User: The target is a DinB-like domain-containing protein from Lachnospiraceae.

Target sequence: MIILTKELSGVYKEWSFARSNTIAFVKELQEKINKKLNRPELDTIKKHILEMLDVQEAYSEAIETKVMSFASLKENDEFNDEVSIQELLDKINEVDNQMKTRIENAPFDTEILWDGERRTLSSHIAALISHEMFHIGQFVGFCYAQNIQLPKYIVEMWGLSEQNL

Starting minibinder sequence: NAFELLMEFLEKQGGKNKFTSLYYFGLFHSDDFEEELTVESAEEVLDDYEKYFNDPELVKKGREIVESDEFKEYLKELES

A model of the two together, with the target as the first chain:
């Protein structure tokens, strides 16, 4: 069990919600996350998820170094979508477990330097949640535009209209 | 807490990473779960998950574990 401040605990629960949305897309869409989208880069849901993990790893590293850096991020055209669904789920677990451990080990008053500005650990995680939900919102749009059946969890949790597919 | 104890047992018996979506679902919804771990409260967790997720393989495996003699022995150990 994580011993966290009330604020950090609340943000971490919100993180778990964001992740549950991502996993719902992977588990319920399966190979449909490989369907090509009409855009020049990140042209599958799978590539979006891989980009999300790449960004999350940078956020997770910053918890250790106390400095947020985007220097190690891949360019949007560098994401390889040959990984299997199971390999993707395994990678998600690996990245999430590492981040959880770093949060648990961080002093409660940890601050992270963002381009000359200090952010609390809670603010740092909240920024990551925003990035994740930005992509999740795009997935909903892609599913409607491409006539892909939305995951049951997504429809229920967001009160979305049923699709006639 | 009861939810964390359930997740530890499910992963021990059912395999690493086989219950990840249940974990994130339950962690976010944890205020809705009973504080005491029993066969009944574990079934309620799975029932709530099944209501929202189309994940029959996970639910089937989870119920098999929760209804097993091994789980009932685990609960007895927690009481001592």
């Amino acid at each position: 069990m994580i011993i966290l401040t009330k604020e950090l605990s609340g943000v971490y629960k919100e993180w778990s919600f964001a992740r549950s949305n991502t996993i719902a897309f992977v588990k319920e869409l399966q190979e449909k996350i490989n369907k090509k989208l009409n855009r020049p880069e990140l042209d599958t849901i799978k590539k979006h998820i891989l980009e999300m993990l790449d960004v999350q790893e940078a956020y997770s590293e910053a918890i250790e170094t106390k400095v947020m850096s985007f220097a190690s991020l891949k360019e949007n055209d560098e994401f390889n979508d040959e990984v299997s669904i199971q390999e993707l789920l395994d990678k998600i677990n690996e990245v999430d477990n590492q981040m959880k451990t770093r949060i648990e080990n961080a002093p409660f008053d940890t601050e992270i330097l963002w381009d000359g500005e200090r952010r609390t650990l809670s603010s740092h995680i909240a920024a990551l949640i925003s990035h994740e939900m930005f992509h999740i919102g795009q997935f909903v749009g892609f599913c409607y535009a491409q006539n892909i059946q939305l995951p049951k969890y997504i429809v229920e949790m967001w009160g979305l209209s049923e699709q006639n597919l | 807490n009861a939810f964390e104890l359930l997740m530890e047992f499910l992963e021990k018996q059912g395999g690493k990473n086989k219950f990840t979506s249940l974990y994130y679902f339950g962690l976010f919804h944890s205020d809705d779960f009973e504080e005491e771990l029993t066969v009944e409260s574990a079934e309620e967790v799975l029932d709530d998950y099944e209501k929202y997720f189309n994940d029959p393989e996970l639910v089937k495996k989870g119920r098999e574990i929760v209804e097993s003699d091994e789980f009932k022995e685990y609960l007895k150990e927690l009481e001592s």

Reply: All structures and binding outcomes discussed here come from computation, and none is an experimental measurement.

User: Would alanine in place of the binder's Ser21 strengthen its grip on the target?

Reply: No, the predicted grip is far weaker. Ser21, in the binder's second helix, hydrogen-bonds to target Lys27. Alanine lacks the hydroxyl for that bond, which may contribute, but the variant has no reliable bound structure to confirm the cause.

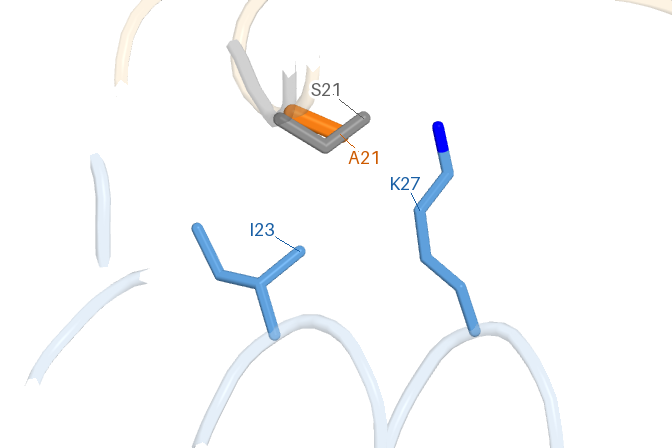
Alanine in place of Ser21, overlaid on the parent's pose near target Ile23 and Lys27, with the old side chain gray, the new one orange and target residues blue. Here and below, any dashes link polar atoms that lie close in one sampled model; the text counts only contacts that most of the models share.

User: Does glutamate in place of Tyr52 favour binding or disfavour it?

Reply: It disfavours predicted binding. Tyr52, in the third helix, rests against target Tyr153, Glu156 and Met157 and makes a backbone hydrogen bond with Tyr153. The variant's placement is uncertain, but glutamate plausibly suffers from giving up the ring and bringing a negative charge near Glu156.

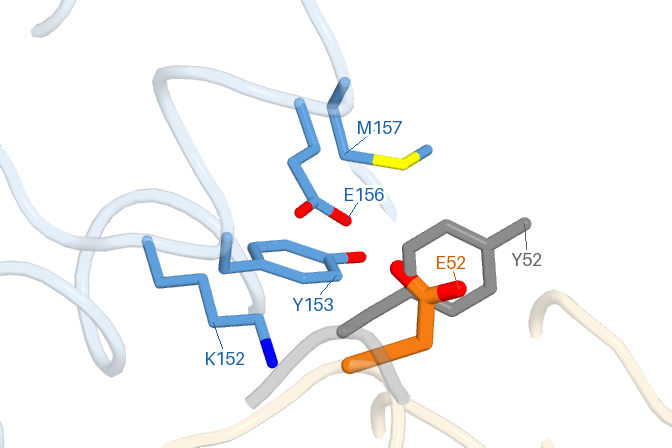
Glutamate in place of Tyr52, with target Lys152, Tyr153, Glu156 and Met157.

User: How does leucine in place of Tyr49 look for binding?

Reply: Very poor; modelled binding deteriorates sharply, and no convincing complex emerges. Tyr49 only grazes target Lys27, so its contacts do not explain this. Its ring might instead support the binder's own fold around the third helix.

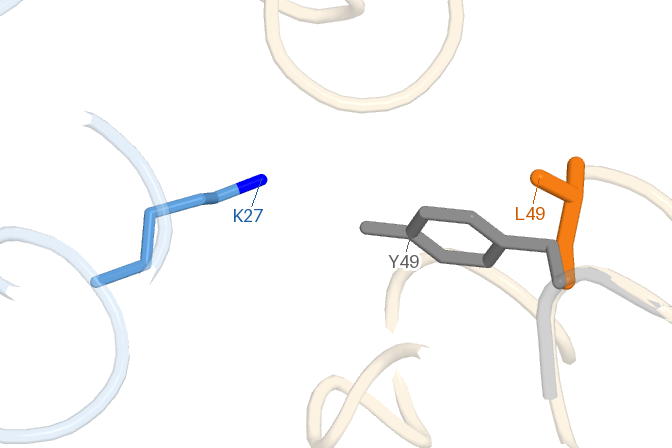
Leucine in place of Tyr49, overlaid on the parent's pose beside target Lys27.

User: Would methionine in place of Asn17 tighten the grip?

Reply: No, it is expected to loosen it. Asn17 lies in the loop before the second helix, against target Asn93. The variant cannot be placed with confidence, though a small amide probably suits that polar neighbour better than a longer, greasy side chain.

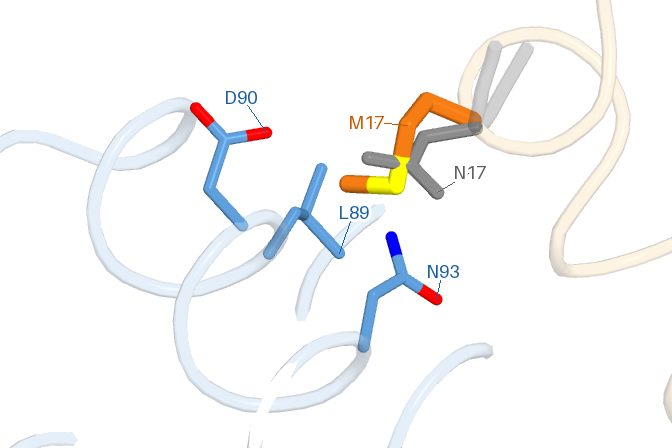
Methionine in place of Asn17, overlaid on the parent's pose near target Leu89, Asp90 and Asn93.

User: Do valine in place of Glu4 and histidine in place of Asn54 together favour binding or disfavour it?

Reply: The prediction disfavours the pair. Glu4, in the first helix, touches target Met1. Asn54, in the loop after the third helix, leans on target Lys152 and hydrogen-bonds to Glu28 through backbone. With both changed and no dependable pose, neither substitution can be singled out.

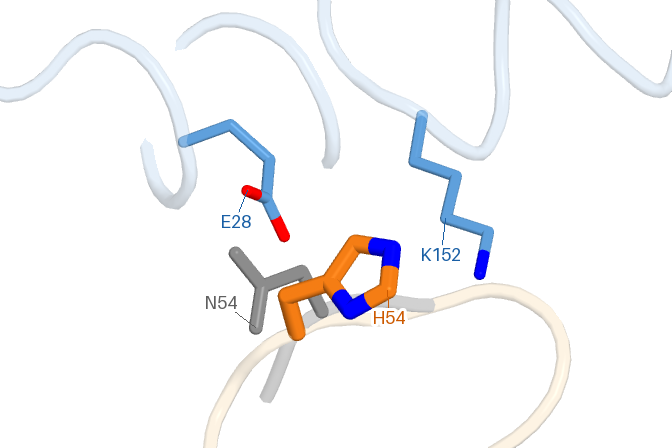
Histidine in place of Asn54, with target Glu28 and Lys152.

User: How does phenylalanine in place of Tyr24 look?

Reply: Very poor, with a large fall in computed binding. Tyr24, in the second helix, nestles among target Ser16, Arg19, Ser20, Ile23 and Asp96, and hydrogen-bonds to Asp96. Phenylalanine removes only the hydroxyl, yet the binder no longer docks convincingly, suggesting that this group helps seat the ring.

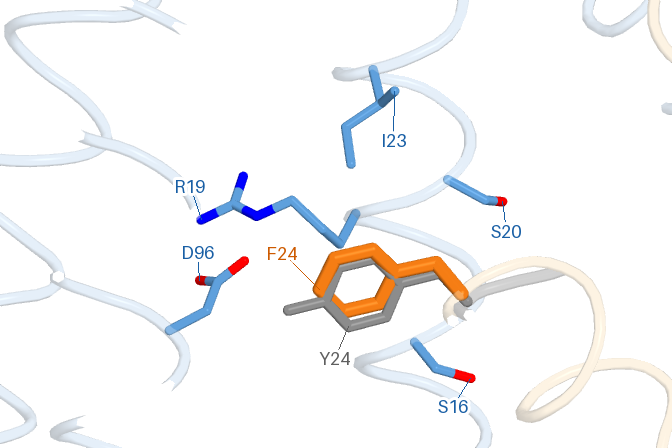
Phenylalanine in place of Tyr24, overlaid on the parent's pose among target Ser16, Arg19, Ser20, Ile23 and Asp96.

User: Would tyrosine in place of Phe28 strengthen the hold?

Reply: Yes, it strengthens predicted binding, and this variant becomes the parent sequence. The ring, in the second helix, keeps its contact with target Phe17 and now also reaches Glu14, so a polar tip seems to suit the edge of this aromatic patch. Elsewhere, binder Asn17 gains a hydrogen bond to target Asn97, His29 gains one to Tyr153, and Leu27 meets Lys13.

Binder Asp31 loses its salt bridge to Lys13, and Ser21 its bond to target Lys27. That bond is apparently dispensable, so it may not fully explain the alanine result.

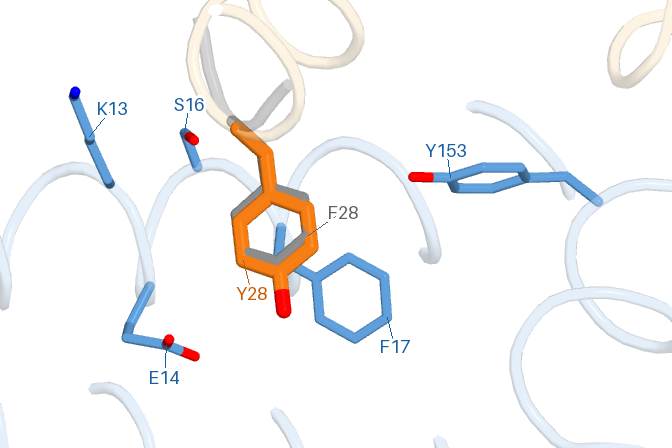
Tyrosine in place of Phe28, with target Lys13, Glu14, Ser16, Phe17 and Tyr153.

User: Do methionine in place of Tyr28 and leucine in place of Phe53 favour binding or disfavour it?

Reply: They strongly disfavour it in the model, leaving no trustworthy pose. Tyr28 lies against target Glu14 and Phe17, while Phe53, just after the third helix, lies against Ala24 and Tyr153. Both substitutions remove a flat ring from an aromatic neighbour, and either or both could be responsible.

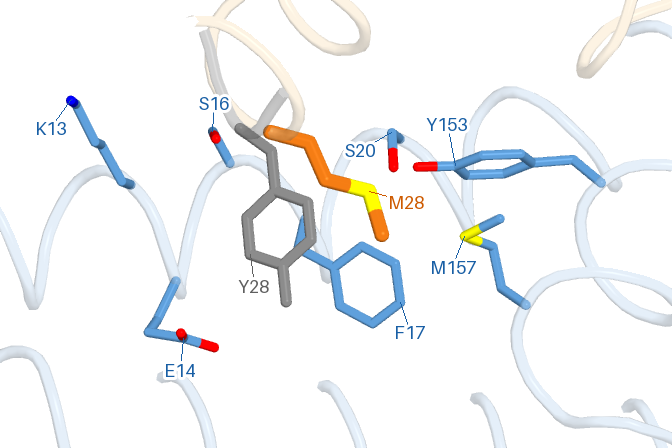
Methionine in place of Tyr28, overlaid on the parent's pose near target Glu14, Phe17 and Tyr153.

User: How about leucine in place of Thr20 with isoleucine in place of Phe53?

Reply: Very poor; expected binding drops steeply, and the binding mode is unresolved. Leucine cannot make the side-chain hydrogen bond that threonine can offer target Asn93, and isoleucine has no ring to lay against Tyr153. Both variants lacking Phe53 fare badly, but each carries another substitution, so its importance is only suggested.

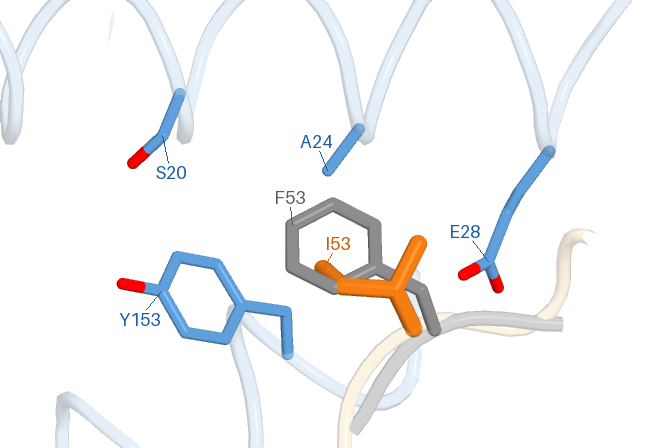
Isoleucine in place of Phe53, overlaid on the parent's pose near target Ser20, Ala24, Glu28 and Tyr153.

User: With Tyr28 now present, would phenylalanine in place of Tyr24 strengthen the grip?

Reply: No, the predicted grip weakens, though this time there is a pose to inspect. The ring still touches target Trp15, Ser16, Arg19 and Asp96, but loses Ser20, Ile23 and the hydrogen bond to Asp96. Binder Leu27 also leaves Lys13. Asp31 regains its salt bridge and Asn17 adds a backbone bond to Asn93, apparently without compensating.

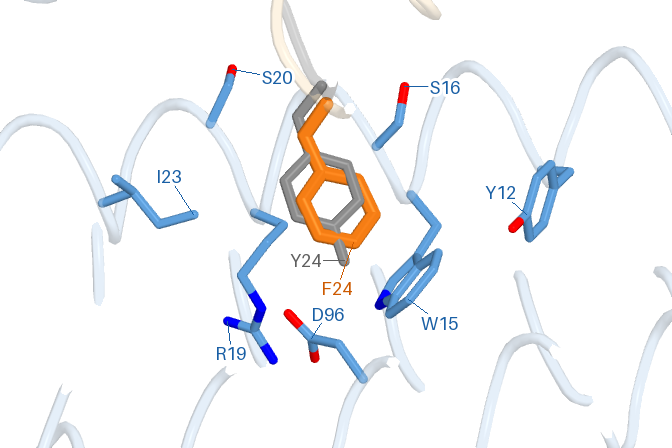
Phenylalanine in place of Tyr24, with target Trp15, Ser16, Arg19, Ser20, Ile23 and Asp96.

User: Does methionine in place of Leu27 favour binding or disfavour it?

Reply: Neither, it seems: computed binding is about level, so the parent sequence stays. Leucine, in the second helix, touches target Tyr12 and Lys13, whereas methionine keeps only Tyr12. New hydrogen bonds from binder Ser21 to target Lys27, Tyr23 to Tyr12 and Tyr24 to Lys100 may offset the loss.

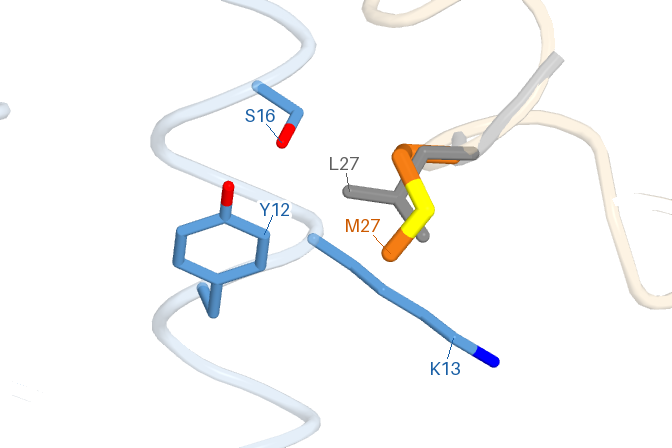
Methionine in place of Leu27, with target Tyr12, Lys13 and Ser16.

User: How does glutamate in place of Tyr23 look for binding?

Reply: Very poor; predicted binding deteriorates greatly. Tyr23, also in the second helix, merely brushes target Tyr12 and Lys100. Glutamate forms a salt bridge with Lys100, and binder Asp31 forms one with Lys13. However, Tyr24 loses target Trp15, and Leu27 loses both Tyr12 and Lys13. The lost packing may outweigh the charge pairs.

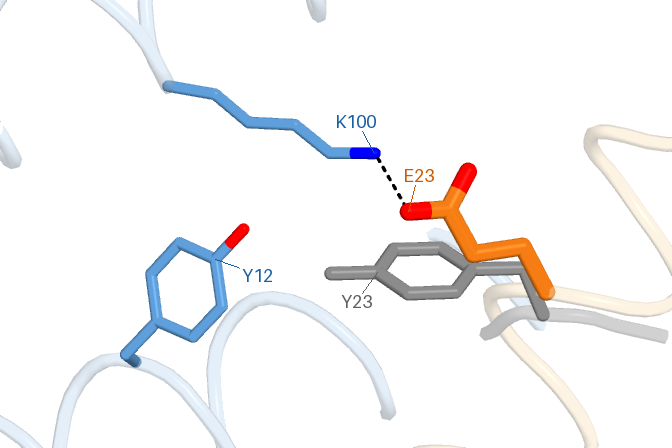
Glutamate in place of Tyr23, with target Tyr12 and Lys100.

User: Would histidine in place of Tyr24 improve the hold?

Reply: No, it weakens the modelled hold. Histidine keeps most of tyrosine's neighbours and hydrogen-bonds to both target Asp96 and Ser16, but it misses Ile23. Binder Tyr52 loses its backbone bond to Tyr153, while Asn17 and Tyr23 gain contacts. Phenylalanine also misses Ile23, so the site seems to need tyrosine's full reach as well as a bond to Asp96.

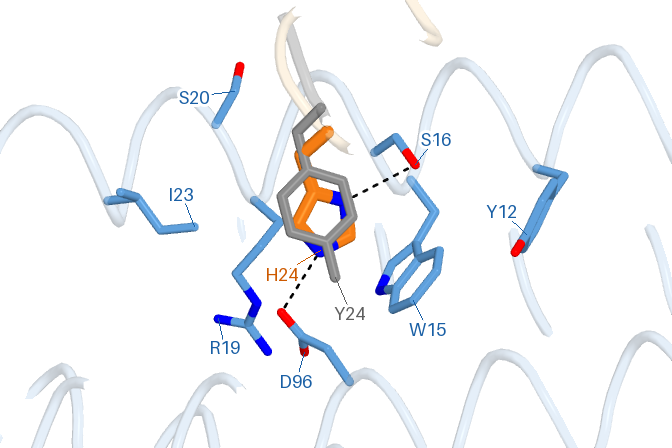
Histidine in place of Tyr24, with target Trp15, Ser16, Arg19, Ser20, Ile23 and Asp96.

User: Do glycine in place of Lys16 and leucine in place of Lys51 favour binding or disfavour it?

Reply: They disfavour it, by prediction. Lys16 has only a faint contact with target Asn97, and glycine has no steady one. Leucine keeps position 51's backbone bond to target Lys152. Binder Asn17 switches its hydrogen bond from Asn97 to Asp90, Leu27 loses Lys13, and Asp31 pairs with it. Glycine might loosen its loop, but the two effects cannot be separated.

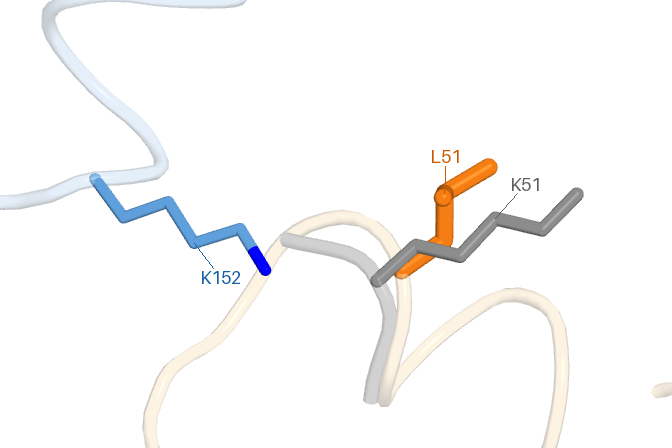
Leucine in place of Lys51, with target Lys152.

User: How does asparagine in place of Leu27, with glutamate in place of Pro56, look?

Reply: Promising: expected binding improves, and both substitutions enter the parent sequence. Asparagine gives up leucine's contacts with target Tyr12 and Lys13 to sit against Ser16 and hydrogen-bond to it. Binder Tyr23 gains a bond to Tyr12, and Asp31 bridges to Lys13. Position 56, in the fourth helix, has no lasting target contact with either residue. The amide is the more visible explanation, but glutamate could help indirectly.

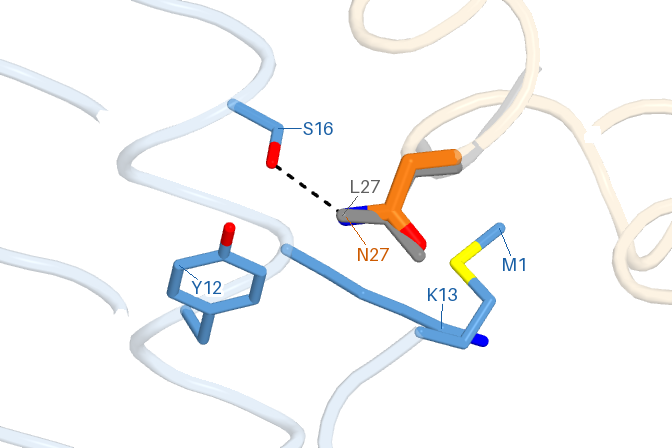
Asparagine in place of Leu27, with target Met1, Tyr12, Lys13 and Ser16.

User: Would glutamate in place of Asp55 strengthen the grip?

Reply: No, the computed grip is much weaker. Either acid, from the loop before the fourth helix, touches target Lys27 and forms a salt bridge with it. Farther away, binder Tyr23 loses its bond to Tyr12 and Tyr24 loses Trp15. The longer side chain may shift the binder, although the local contacts do not explain so large a drop.

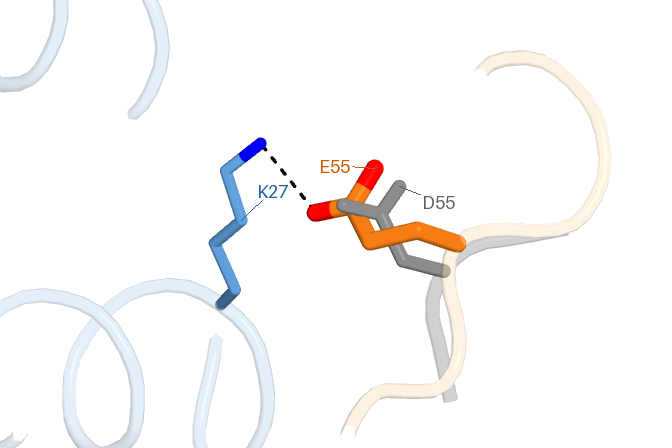
Glutamate in place of Asp55, with target Lys27.

User: With Asn27 and Glu56 present, does glutamate in place of Tyr23 favour binding or disfavour it?

Reply: It favours predicted binding here and joins the parent sequence. Glutamate trades tyrosine's hydrogen bond to target Tyr12 for a salt bridge with Lys100 and contact with Met1. Binder Thr20 loses its packing against Asn93. Earlier, the same salt bridge came at the cost of packing by Leu27 and Tyr24. Now Asn27 keeps its bond to Ser16 and Tyr24 keeps Trp15, which may let the charge pair pay off.

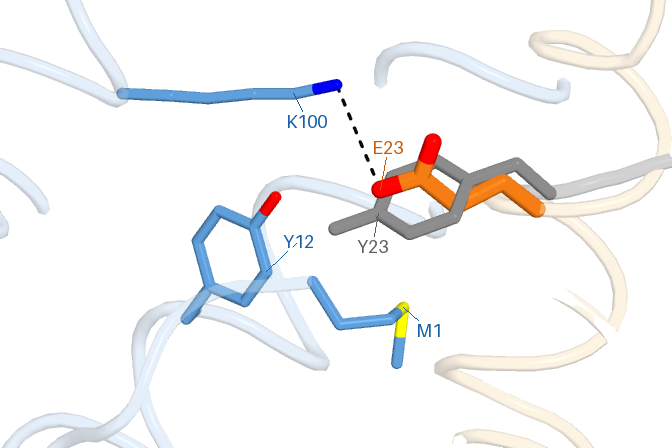
Glutamate in place of Tyr23, with target Met1, Tyr12 and Lys100.

User: How does serine in place of His29 look for binding?

Reply: Very poor; modelled binding falls heavily, with no credible docking. His29, in the second helix, hydrogen-bonds to target Tyr153 and rests against it and Met157. Serine is probably too short to do either job.

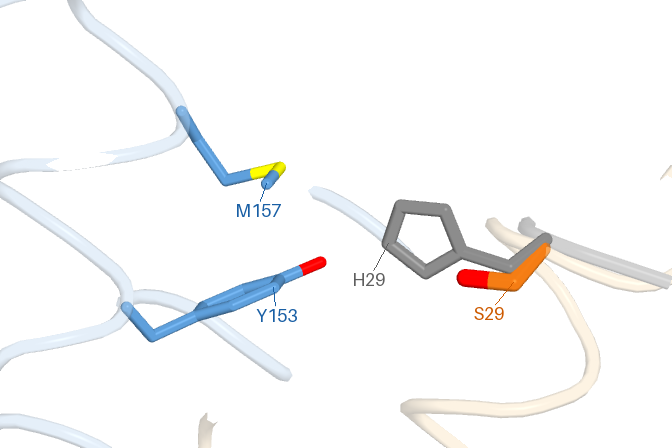
Serine in place of His29, overlaid on the parent's pose near target Tyr153 and Met157.

User: Which design is best overall?

Reply: The one carrying Glu23, Asn27, Tyr28 and Glu56. Its predicted binding is far better than the starting design's, and its interface is modelled with confidence.

Final sequence: NAFELLMEFLEKQGGKNKFTSLEYFGNYHSDDFEEELTVESAEEVLDDYEKYFNDEELVKKGREIVESDEFKEYLKELES

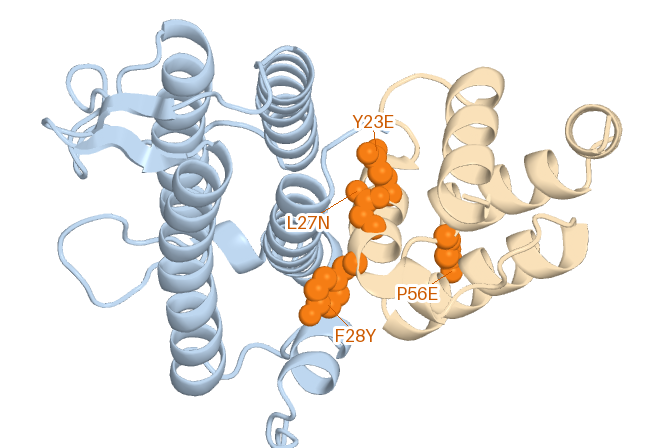
The final complex, with the target pale blue, the binder pale orange and the side chains that differ from the start as orange spheres.

User: What does this target want from a binder?

Reply: The predictions favour a second helix anchored by aromatic residues with polar tips. Binder Tyr24 fits among target Trp15, Ser16, Arg19 and Ile23 and bonds to Asp96 and Lys100, while Tyr28 covers Phe17. Binder His29 and Tyr52 meet target Tyr153 and Met157, with Phe25 and Phe53 also against Tyr153.

Around these, they favour polar partners: binder Asn17 and Thr20 at target Asn97 and Asn93, Asn27 at Ser16, Asp31 at Lys13, and the short Asp55 at Lys27. Glu23 opposite Lys100 helps only in the background containing Asn27 and Glu56.

They argue against replacing Tyr24, stripping the rings at 29 or 52, lengthening Asp55 or putting methionine at 17. Ser21 and Tyr49 are also best kept, despite their slight contacts. A new salt bridge or hydrogen bond appears worthwhile only when the main packing survives it.